How does a small antibody domain hold on to a surface made mostly of helix, where greasy patches sit among charges of both signs? That is the chemical problem here. The target is tubulin polymerization-promoting protein family member 3, from Euteleosteomorpha, whose family is known for promoting the assembly of tubulin into microtubules. The binder is a nanobody, a single domain that reaches its target mainly through three loops, CDR1, CDR2 and CDR3. Everything said below about structure or binding comes from a model's predictions of the complex and its interface, not from any measurement. Residues are numbered straight along each chain as shown.

Target sequence: MAESGHREQLLASFQRFAVHGDAKASGRELNGKNWAKLCKDCRVADGKAVTATEVDIVFSKVKQKASRVLTFEEFQRALEELAPKRFKGQSKEEALESMSQLVEGQEPTNAGVTVRPPPDLLQTSSRPPPPSPPLDLL

Starting nanobody: QVQLQESGGGLVQAGGSLRLSCAGSGRTISKYIMAWFRQAPGKEREFVSSISESGRYTVYRDSVKGRFTIARDNAANAVYLQMNSLKPEDTAVYYCAAYSFTNPDEYWGQGTQVTVSS

This is the structural model for those sequences.
Amino acid sequence: MAESGHREQLLASFQRFAVHGDAKASGRELNGKNWAKLCKDCRVADGKAVTATEVDIVFSKVKQKASRVLTFEEFQRALEELAPKRFKGQSKEEALESMSQLVEGQEPTNAGVTVRPPPDLLQTSSRPPPPSPPLDLL
Amino acid sequence: QVQLQESGGGLVQAGGSLRLSCAGSGRTISKYIMAWFRQAPGKEREFVSSISESGRYTVYRDSVKGRFTIARDNAANAVYLQMNSLKPEDTAVYYCAAYSFTNPDEYWGQGTQVTVSS
Repeated sequence: MAESGHREQLLASFQRFAVHGDAKASGRELNGKNWAKLCKDCRVADGKAVTATEVDIVFSKVKQKASRVLTFEEFQRALEELAPKRFKGQSKEEALESMSQLVEGQEPTNAGVTVRPPPDLLQTSSRPPPPSPPLDLL
Repeated sequence: QVQLQESGGGLVQAGGSLRLSCAGSGRTISKYIMAWFRQAPGKEREFVSSISESGRYTVYRDSVKGRFTIARDNAANAVYLQMNSLKPEDTAVYYCAAYSFTNPDEYWGQGTQVTVSS
């Protein structure tokens, strides 16, 4: 039960990033821009153990040679590659579990868009923040 | 081997609501991710929403989030799209799709027309 829910939740996060900012995306493949965004938003890339450079290297490593996207299986292999680097001192299985928990329940943020900053009093910038991860992610 | 048939499309005024249905036949849809796509005249087909096999997790394109709700009833072998606060830009043919990330099988319905007038 928890394993099937775990997989479904990971797939949903994959799809949310796969369709982000791309009206024509099918949700079945994740491009390099949205893979990098996933790693940043989910804190897979923490700027210490896993950097943006490492994220780009893994993308190139797991994708098919001529492809510019990841399948879900390739995305899972990318997480497996990064997990022991991100969570040192854990077993492979524990590190992958920790990595999956970072990604599960996440939605893309709109941070990094160049927009006029909202005045601090108008609160027209009160678009809801992305949903918080479920408590069981931690 | 799975056949999908959409229904519930029609003409509705802006601000109105419509509920689309997608009936599966031939095989159960319970092991597939179910999705809605739409295609406006002269445009490419675009993702609208999807729902996981169990029905527990959903995905929405940004422009419909908060207005559309996808649901499934595996016992009835069906998927639904509740569309509220409809806008003229929602006008399209809506397609139901079934697919999996573990194999290449992909099934599509014939589409149902949704027209939103101002």

Look at the target's side first. One helix offers Glu8, Gln9, Leu11, Ala12, Phe14, Gln15, Arg16 and Val19, so acid, base, amide and hydrocarbon all lie close together. Phe72 comes from another helix, while the loops add Lys24, Arg28 and Glu107. The starting binder meets this with Ile33 in CDR1, a polar and aromatic CDR2, and a CDR3 carrying Tyr99, Phe101 and Glu106. Which of these side chains can change, and into what? Each substitution is tried on the current lead, which at first is the starting design.

Do E53N and F101N, made together, render the binder less effective at binding the target? Yes, far less effective, by prediction. Glu53 sits in CDR2 near the target's Glu8, an acid beside an acid. Phe101, in CDR3, lies against Leu11, Phe14, Gln15, Arg28 and Phe72. Neither new asparagine is placed reliably by the model, so its contacts can't be read. A small polar side chain is probably a poor replacement for Phe101 among those hydrophobic neighbors, but this trial can't divide the loss between the two positions. The lead stays as it was.

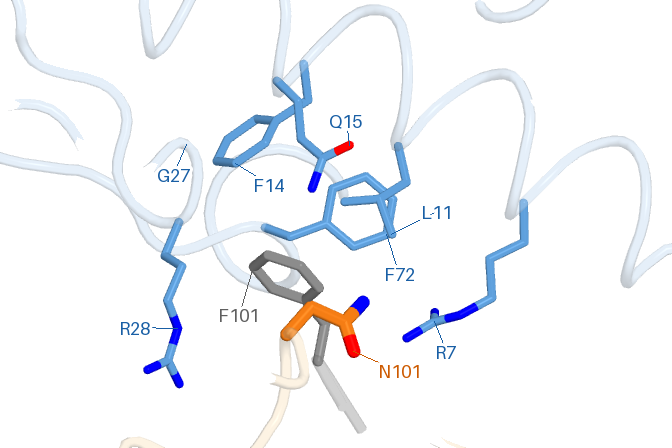
Close-up of F101N, with the old side chain in gray, the new one in orange and target residues in blue, among them Leu11, Phe14, Arg28 and Phe72. In every panel, a dashed line is a polar contact in that particular model; the text counts only contacts that most of the models share.

How does the E53K variant stack up against the current lead on binding? Behind it, the model predicts. This may surprise you: the substitution puts a positive charge where a negative one faced the target's Glu8, and opposite charges attract. Yet Lys53 makes only slight contact with Glu8, and no salt bridge is modelled. The contacts don't explain why the result is worse rather than merely level. Glu53 remains.

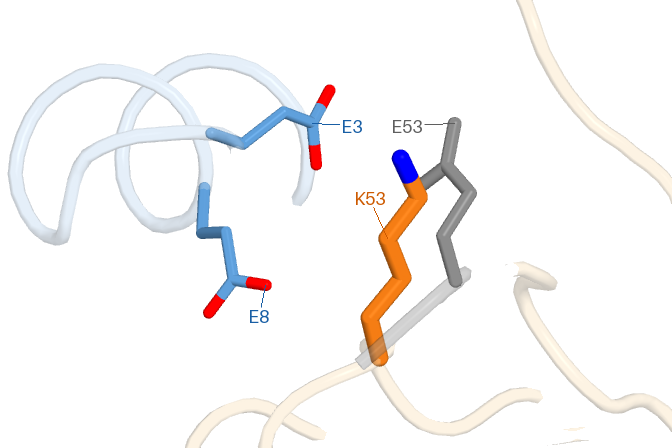
Close-up of E53K, with the target's Glu3 and Glu8.

Say whether Y57N raises binding. It doesn't; predicted binding is flat. Tyr57, in CDR2, rests against the target's Glu8 and Gln9 and hydrogen-bonds to Gln9. Asn57 gives up that hydrogen bond and gains one to Glu8, while touching Glu8, Gln9 and Ala12. One polar contact replaces another, which may be why so much smaller a side chain holds level. The lead keeps its tyrosine.

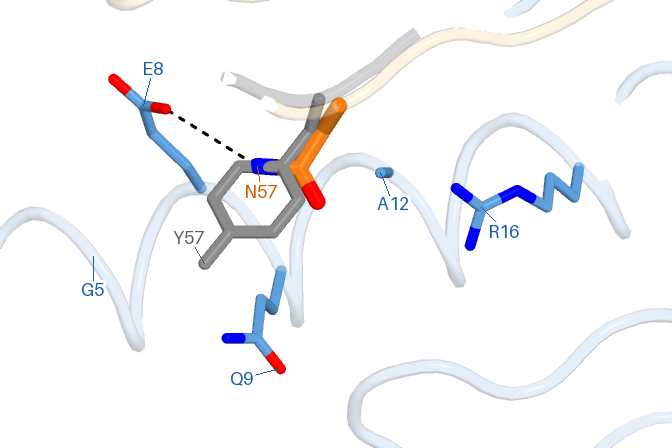
Close-up of Y57N, with target residues including Glu8, Gln9 and Ala12.

Do S50T and V59I together render the binder less effective at binding the target? Yes, less effective, as predicted. Both residues belong to CDR2. Ser50 hydrogen-bonds to the target's Gln15, but Thr50 only grazes it. Val59 lies against Ala12, Gln15 and Arg16, and Ile59 loses Ala12. The modelled pose shifts too: Tyr57 gains Ala12, and the backbone hydrogen bond from Thr58 to Arg16 disappears. Each substitution adds a little bulk, which may be unwelcome here, but the pair leaves open which one matters. Neither is carried forward.

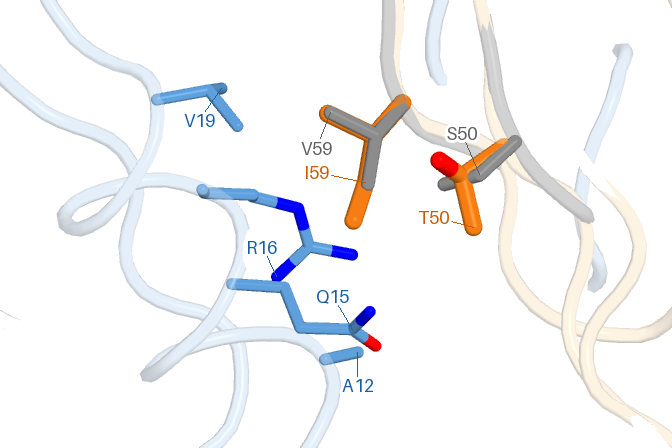
Close-up of S50T and V59I, the old binder laid onto the new pose, with the target's Ala12, Gln15, Arg16 and Val19.

How does the Y57V variant stack up against the current lead on binding? Far behind it, by prediction. Remember that asparagine held level at this CDR2 position. Val57 touches the target's Glu8 and Ala12 but loses Gln9 altogether, both the hydrogen bond and the surface contact. Asn57 kept hold of Gln9, so the likely difference is that valine, small and nonpolar, has nothing to offer that amide. Tyr57 stays.

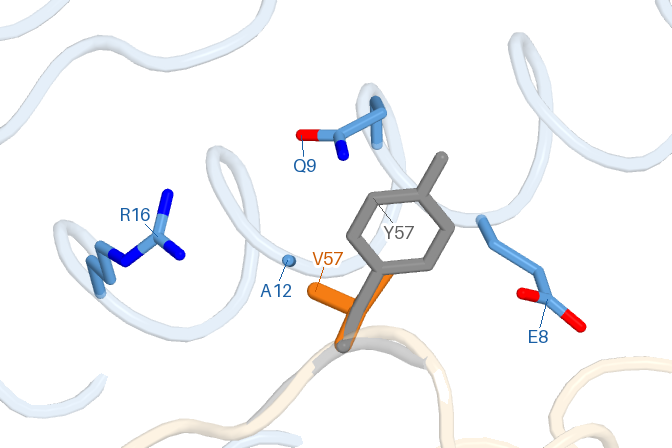
Close-up of Y57V, the old binder laid onto the new pose, with target residues including Glu8, Gln9 and Ala12.

Say whether N103Y raises binding. It doesn't; binding is predicted to be about the same. Residue 103 is in CDR3, and neither the asparagine nor the tyrosine has a steady contact with the target. The pose shifts, but a side chain that meets nothing before or after probably has little to win or lose. The lead is unchanged.

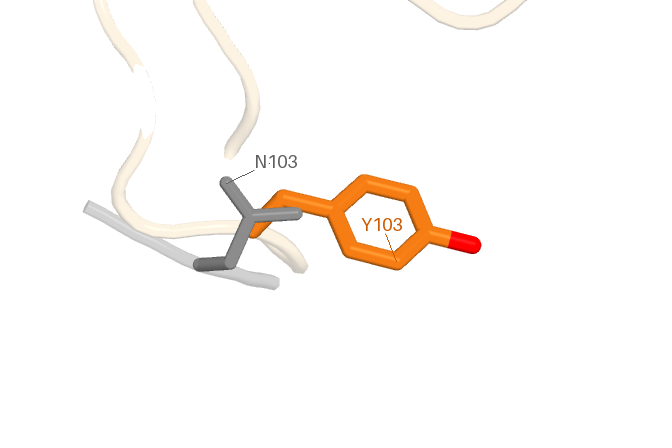
Close-up of N103Y, the old binder laid onto the new pose, with no target residue near enough to be drawn.

Do Y99F and T102D together render the binder less effective at binding the target? No, more effective, the model expects. Both positions lie in CDR3. Tyr99 hydrogen-bonds to the target's Gln15 and rests on Arg28; Phe99 keeps Arg28 but gives up the hydrogen bond. Thr102 has only a slight contact with Arg7, whereas Asp102 forms a salt bridge with it. The pose shifts as well. Opposite charges meeting at Arg7 is a plausible source of the gain, though the two substitutions came together and can't yet be separated. Both are carried forward: the current lead now has Phe99 and Asp102.

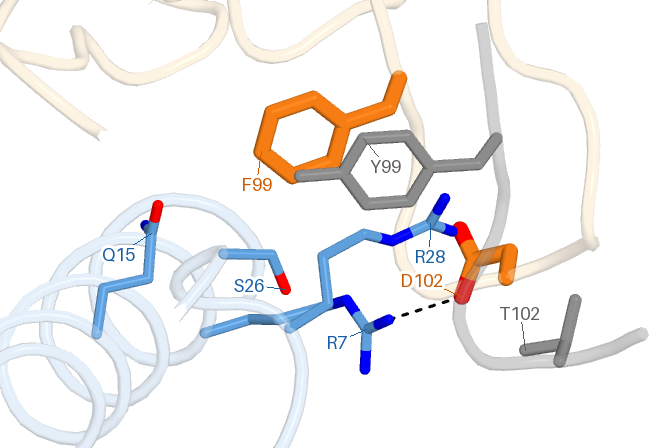
Close-up of Y99F and T102D, with the target's Arg7, Gln15, Ser26 and Arg28.

How does the P104V variant stack up against this new lead on binding? Roughly level, by prediction. Pro104, in CDR3, has a marginal contact with the target's Arg28, and Val104 has none that lasts. Around it the pose rearranges. Ile33 now meets Leu11, Glu53 forms a salt bridge with Arg7, and Phe101 reaches Arg7; in exchange, Phe101 leaves Leu11 and Phe14, and the backbone of Ser100 loses its hydrogen bond to Arg28. Perhaps these gains and losses cancel. Pro104 is kept.

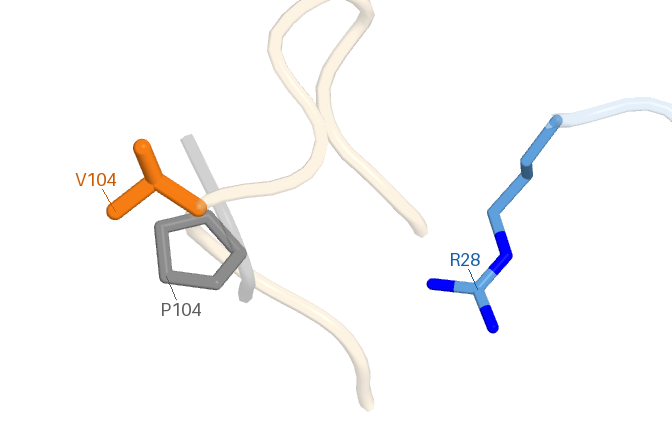
Close-up of P104V, with the target's Arg28.

Say whether R56K and F99Y together raise binding. They don't; predicted binding is flat. Residue 56, in CDR2, has no steady contact with the target as arginine or as lysine. At position 99, in CDR3, tyrosine brings back the hydrogen bond to Gln15 and still rests on Arg28, as phenylalanine did. So the ring's contact with Arg28 may count for more than the hydroxyl, though the paired change and a shift in the pose keep that tentative. The lead retains Arg56 and Phe99.

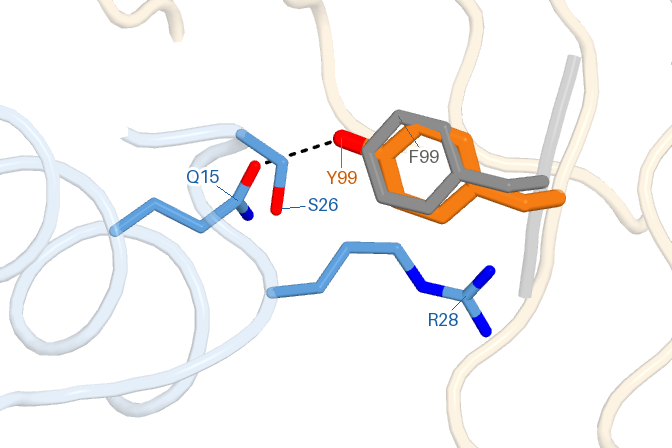
Close-up of F99Y, with the target's Gln15, Ser26 and Arg28.

Does E53R render the binder less effective at binding the target? Yes, less effective, as modelled. In the current lead, Glu53 of CDR2 lies against the target's Glu8 despite the matching charge. Arg53 makes only faint contacts, with Met1, Glu3 and Glu8. The pose shifts, and two other interactions go: the salt bridge from Glu44 to Lys24 and the hydrogen bond from Ser52 to Glu8. As with lysine, a positive charge near these acids yields no modelled salt bridge, and the losses elsewhere may account for the drop. Glu53 stays.

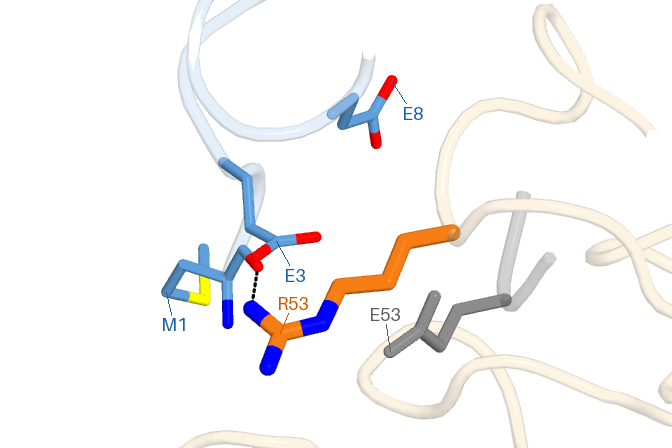
Close-up of E53R, with the target's Met1, Glu3 and Glu8.

How does the V59I variant, now on its own, stack up against the current lead on binding? Behind it, by prediction. Ile59 touches the same three target residues as Val59: Ala12, Gln15 and Arg16. The differences lie elsewhere. In the shifted pose, Ser52 no longer rests against Glu8, Thr58 loses its backbone hydrogen bond to Arg16, and Lys65, in the framework, loses its salt bridge with Glu107. The slightly larger isoleucine may push its neighbors out of register. Val59 is retained.

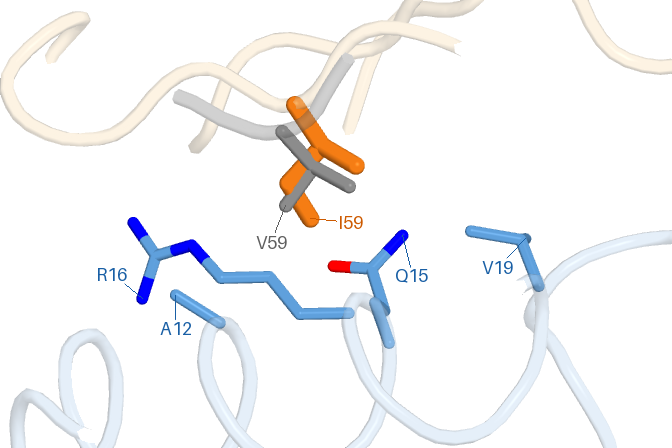
Close-up of V59I, with the target's Ala12, Gln15, Arg16 and Val19.

Say whether F101L raises binding. It doesn't; it lowers it a great deal, the model predicts. Phe101 in CDR3 spans Leu11, Phe14, Gln15, Arg28 and Phe72 on the target. Leu101 keeps Leu11 and Phe72 and adds Arg7, but loses the other three. Ile33 picks up Leu11 in the shifted pose, which evidently doesn't make up for it. Leucine is hydrophobic too, so greasiness alone seems not to be enough; the size and flat ring of phenylalanine probably matter. Phe101 remains.

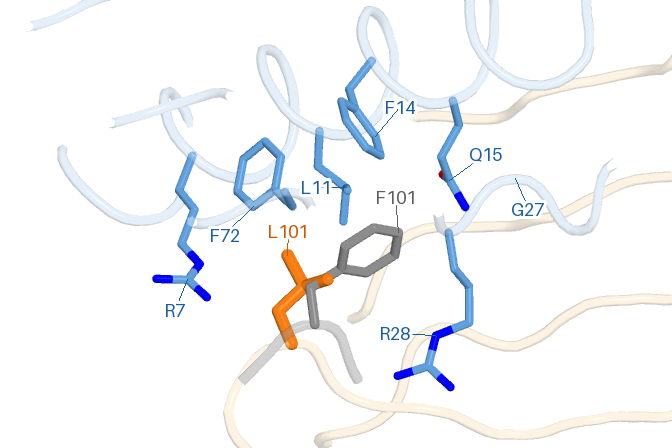
Close-up of F101L, with target residues including Leu11, Phe14, Gln15, Arg28 and Phe72.

Does E106R render the binder less effective at binding the target? Yes, far less effective, by prediction. Glu106, near the end of CDR3, forms a salt bridge with the target's Arg28. Arg106 has no reliably modelled position, so its contacts are unknown. The charge is reversed, however, and an arginine facing an arginine would be expected to repel. The lead keeps Glu106.

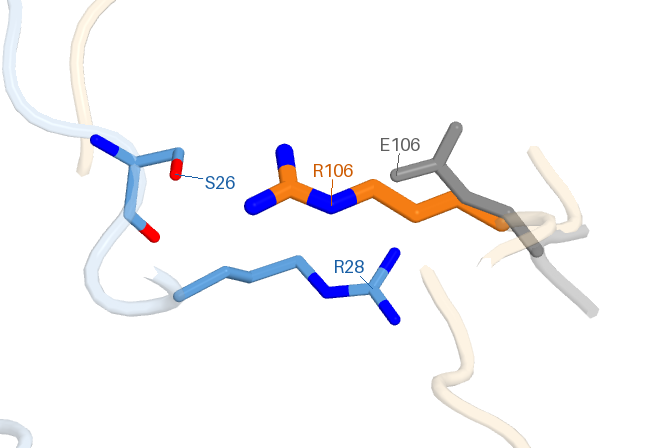
Close-up of E106R, the variant laid onto the earlier design's pose, with the target's Ser26 and Arg28.

How does the Y57F variant stack up against the current lead on binding? Roughly level, the model suggests. In this lead, Tyr57 of CDR2 touches the target's Glu8 and Gln9 without a steady hydrogen bond, and Phe57 touches the same pair. With the ring and its contacts preserved, losing the hydroxyl probably costs little, even though the pose shifts. Tyr57 is kept.

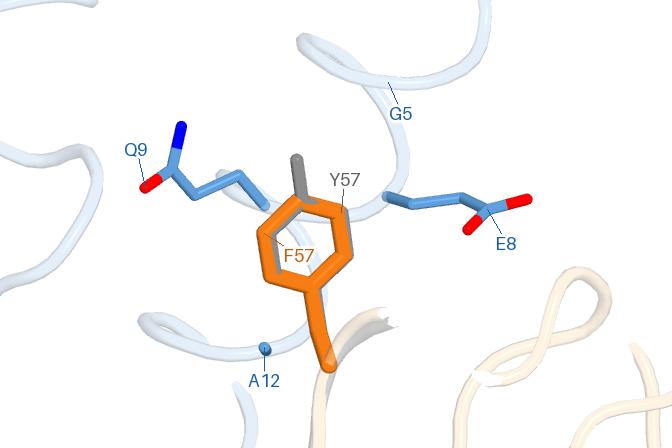
Close-up of Y57F, the old binder laid onto the new pose, with the target's Gly5, Glu8, Gln9 and Ala12.

Say whether S50K raises binding. It doesn't; it is predicted to lower it severely. Ser50 is a small CDR2 residue that hydrogen-bonds to the target's Gln15. The model can't settle on a place for Lys50, so there are no new contacts to read. A long, charged side chain is likely hard to fit where a small polar one sat. Ser50 stays.

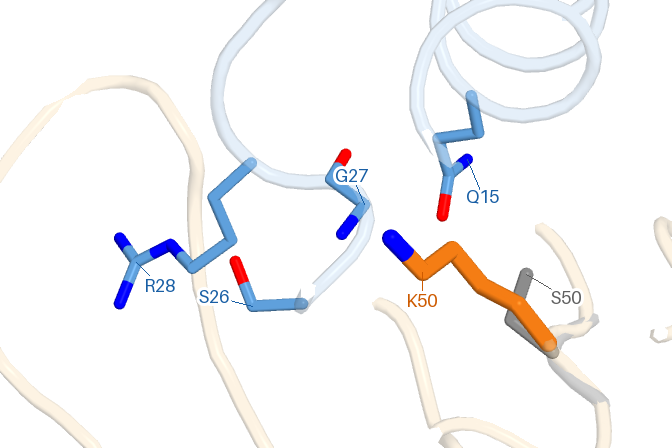
Close-up of S50K, the variant laid onto the earlier design's pose, with the target's Gln15, Ser26, Gly27 and Arg28.

Does I33W render the binder less effective at binding the target? No, more effective, by prediction. Ile33, in CDR1, only brushes the target's Leu11 and Gln15. Trp33 lies firmly against both, and against Glu8 and Ala12 as well. The pose shifts, and Tyr57 gains contact with Gly5. A large aromatic side chain can cover more of this mixed surface, which probably explains the gain. I33W is carried forward, so the current lead now has Trp33, Phe99 and Asp102.

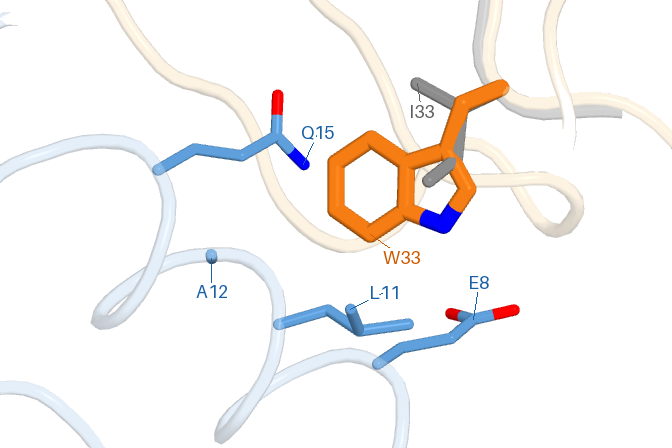
Close-up of I33W, with the target's Glu8, Leu11, Ala12 and Gln15.

How does the W33H variant stack up against the current lead on binding? Far behind it, the model predicts. Of the four target residues that Trp33 touches, His33 keeps only Leu11. In the shifted pose, Glu46 in the framework gains Ala23, while Ser54 loses its backbone hydrogen bond to Glu8 and Tyr57 loses Gly5. Histidine also has a ring, but a smaller and more polar one, so it likely covers too little. Trp33 stays.

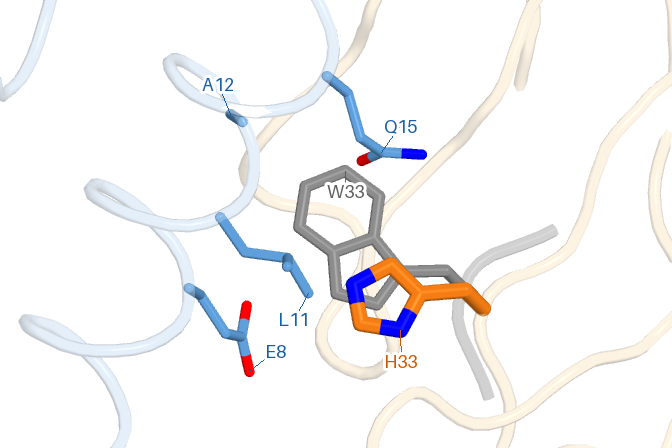
Close-up of W33H, with the target's Glu8, Leu11, Ala12 and Gln15.

Say whether V59Y and F101H together raise binding. They don't; predicted binding falls sharply. Tyr59, in CDR2, holds Arg16 and reaches Val19, but loses Ala12 and Gln15. His101, in CDR3, keeps Leu11 and Phe72 and loses Phe14, Gln15 and Arg28. The pose shifts: Glu46 gains Ala23 and Tyr57 gains Ala12, while Trp33 leaves Glu8, Tyr57 leaves Gly5, and Thr58 loses its backbone hydrogen bond to Arg16. Both positions give up contacts, and the trial can't say which costs more. Neither substitution is kept.

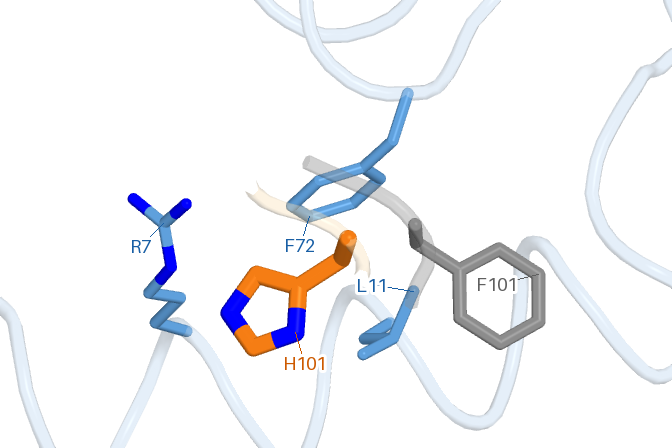
Close-up of F101H, the old binder laid onto the new pose, with the target's Arg7, Leu11 and Phe72.

So the last lead stands as the best design overall. It differs from the start by I33W, Y99F and T102D, and it is predicted to bind far better than the starting design.

Final nanobody: QVQLQESGGGLVQAGGSLRLSCAGSGRTISKYWMAWFRQAPGKEREFVSSISESGRYTVYRDSVKGRFTIARDNAANAVYLQMNSLKPEDTAVYYCAAFSFDNPDEYWGQGTQVTVSS

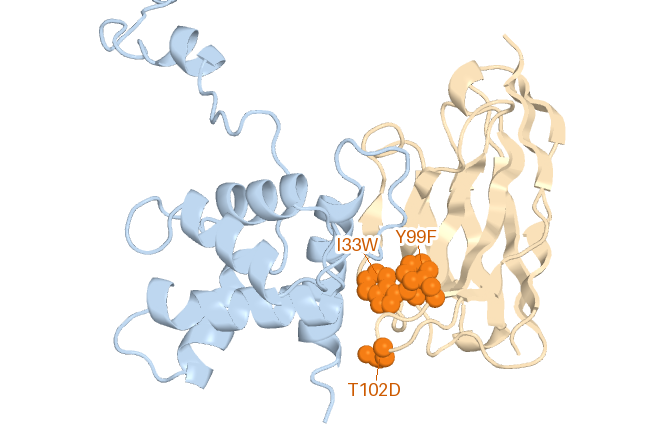
The whole final complex, with the target in pale blue, the binder in pale orange, and the side chains that differ from the start as orange spheres.

What, then, does this target want from a binder? The predictions favor a broad aromatic at position 33, where tryptophan covers Glu8, Leu11, Ala12 and Gln15 and beats both isoleucine and histidine. They favor phenylalanine at 101, set among Leu11, Phe14, Gln15, Arg28 and Phe72. Leucine alone there costs a great deal; asparagine and histidine also appear in sharply weaker variants, though each arrived with a second substitution.

Charge needs care. Glu106 suits Arg28, and reversing its sign is predicted to be very costly. Asp102 pairs with Arg7 and probably accounts for the gain it shared with Y99F, since returning to tyrosine at 99 left binding level, albeit alongside R56K. Position 99 seems content with either ring against Arg28. But opposite charge is no guarantee: near Glu8, lysine and arginine at 53 both do worse than the glutamate already there.

In CDR2, keep 50 small and polar beside Gln15. Lysine is strongly disfavored there, while the case against threonine is weaker because it was tried only with V59I. Keep valine at 59, since even isoleucine alone is predicted to cost binding. At 57, tyrosine, phenylalanine and asparagine are about equal and all stay in touch with Gln9; valine, which doesn't, falls far behind. Positions 103 and 104 tolerated the single changes tried, so they look like freer ground.

The advice the predictions favor is to cover the greasy helix face with large aromatics, answer Arg7 and Arg28 with acids, and avoid added bulk or positive charge in the tight parts of CDR2. Whether any of these designs truly binds is still unknown.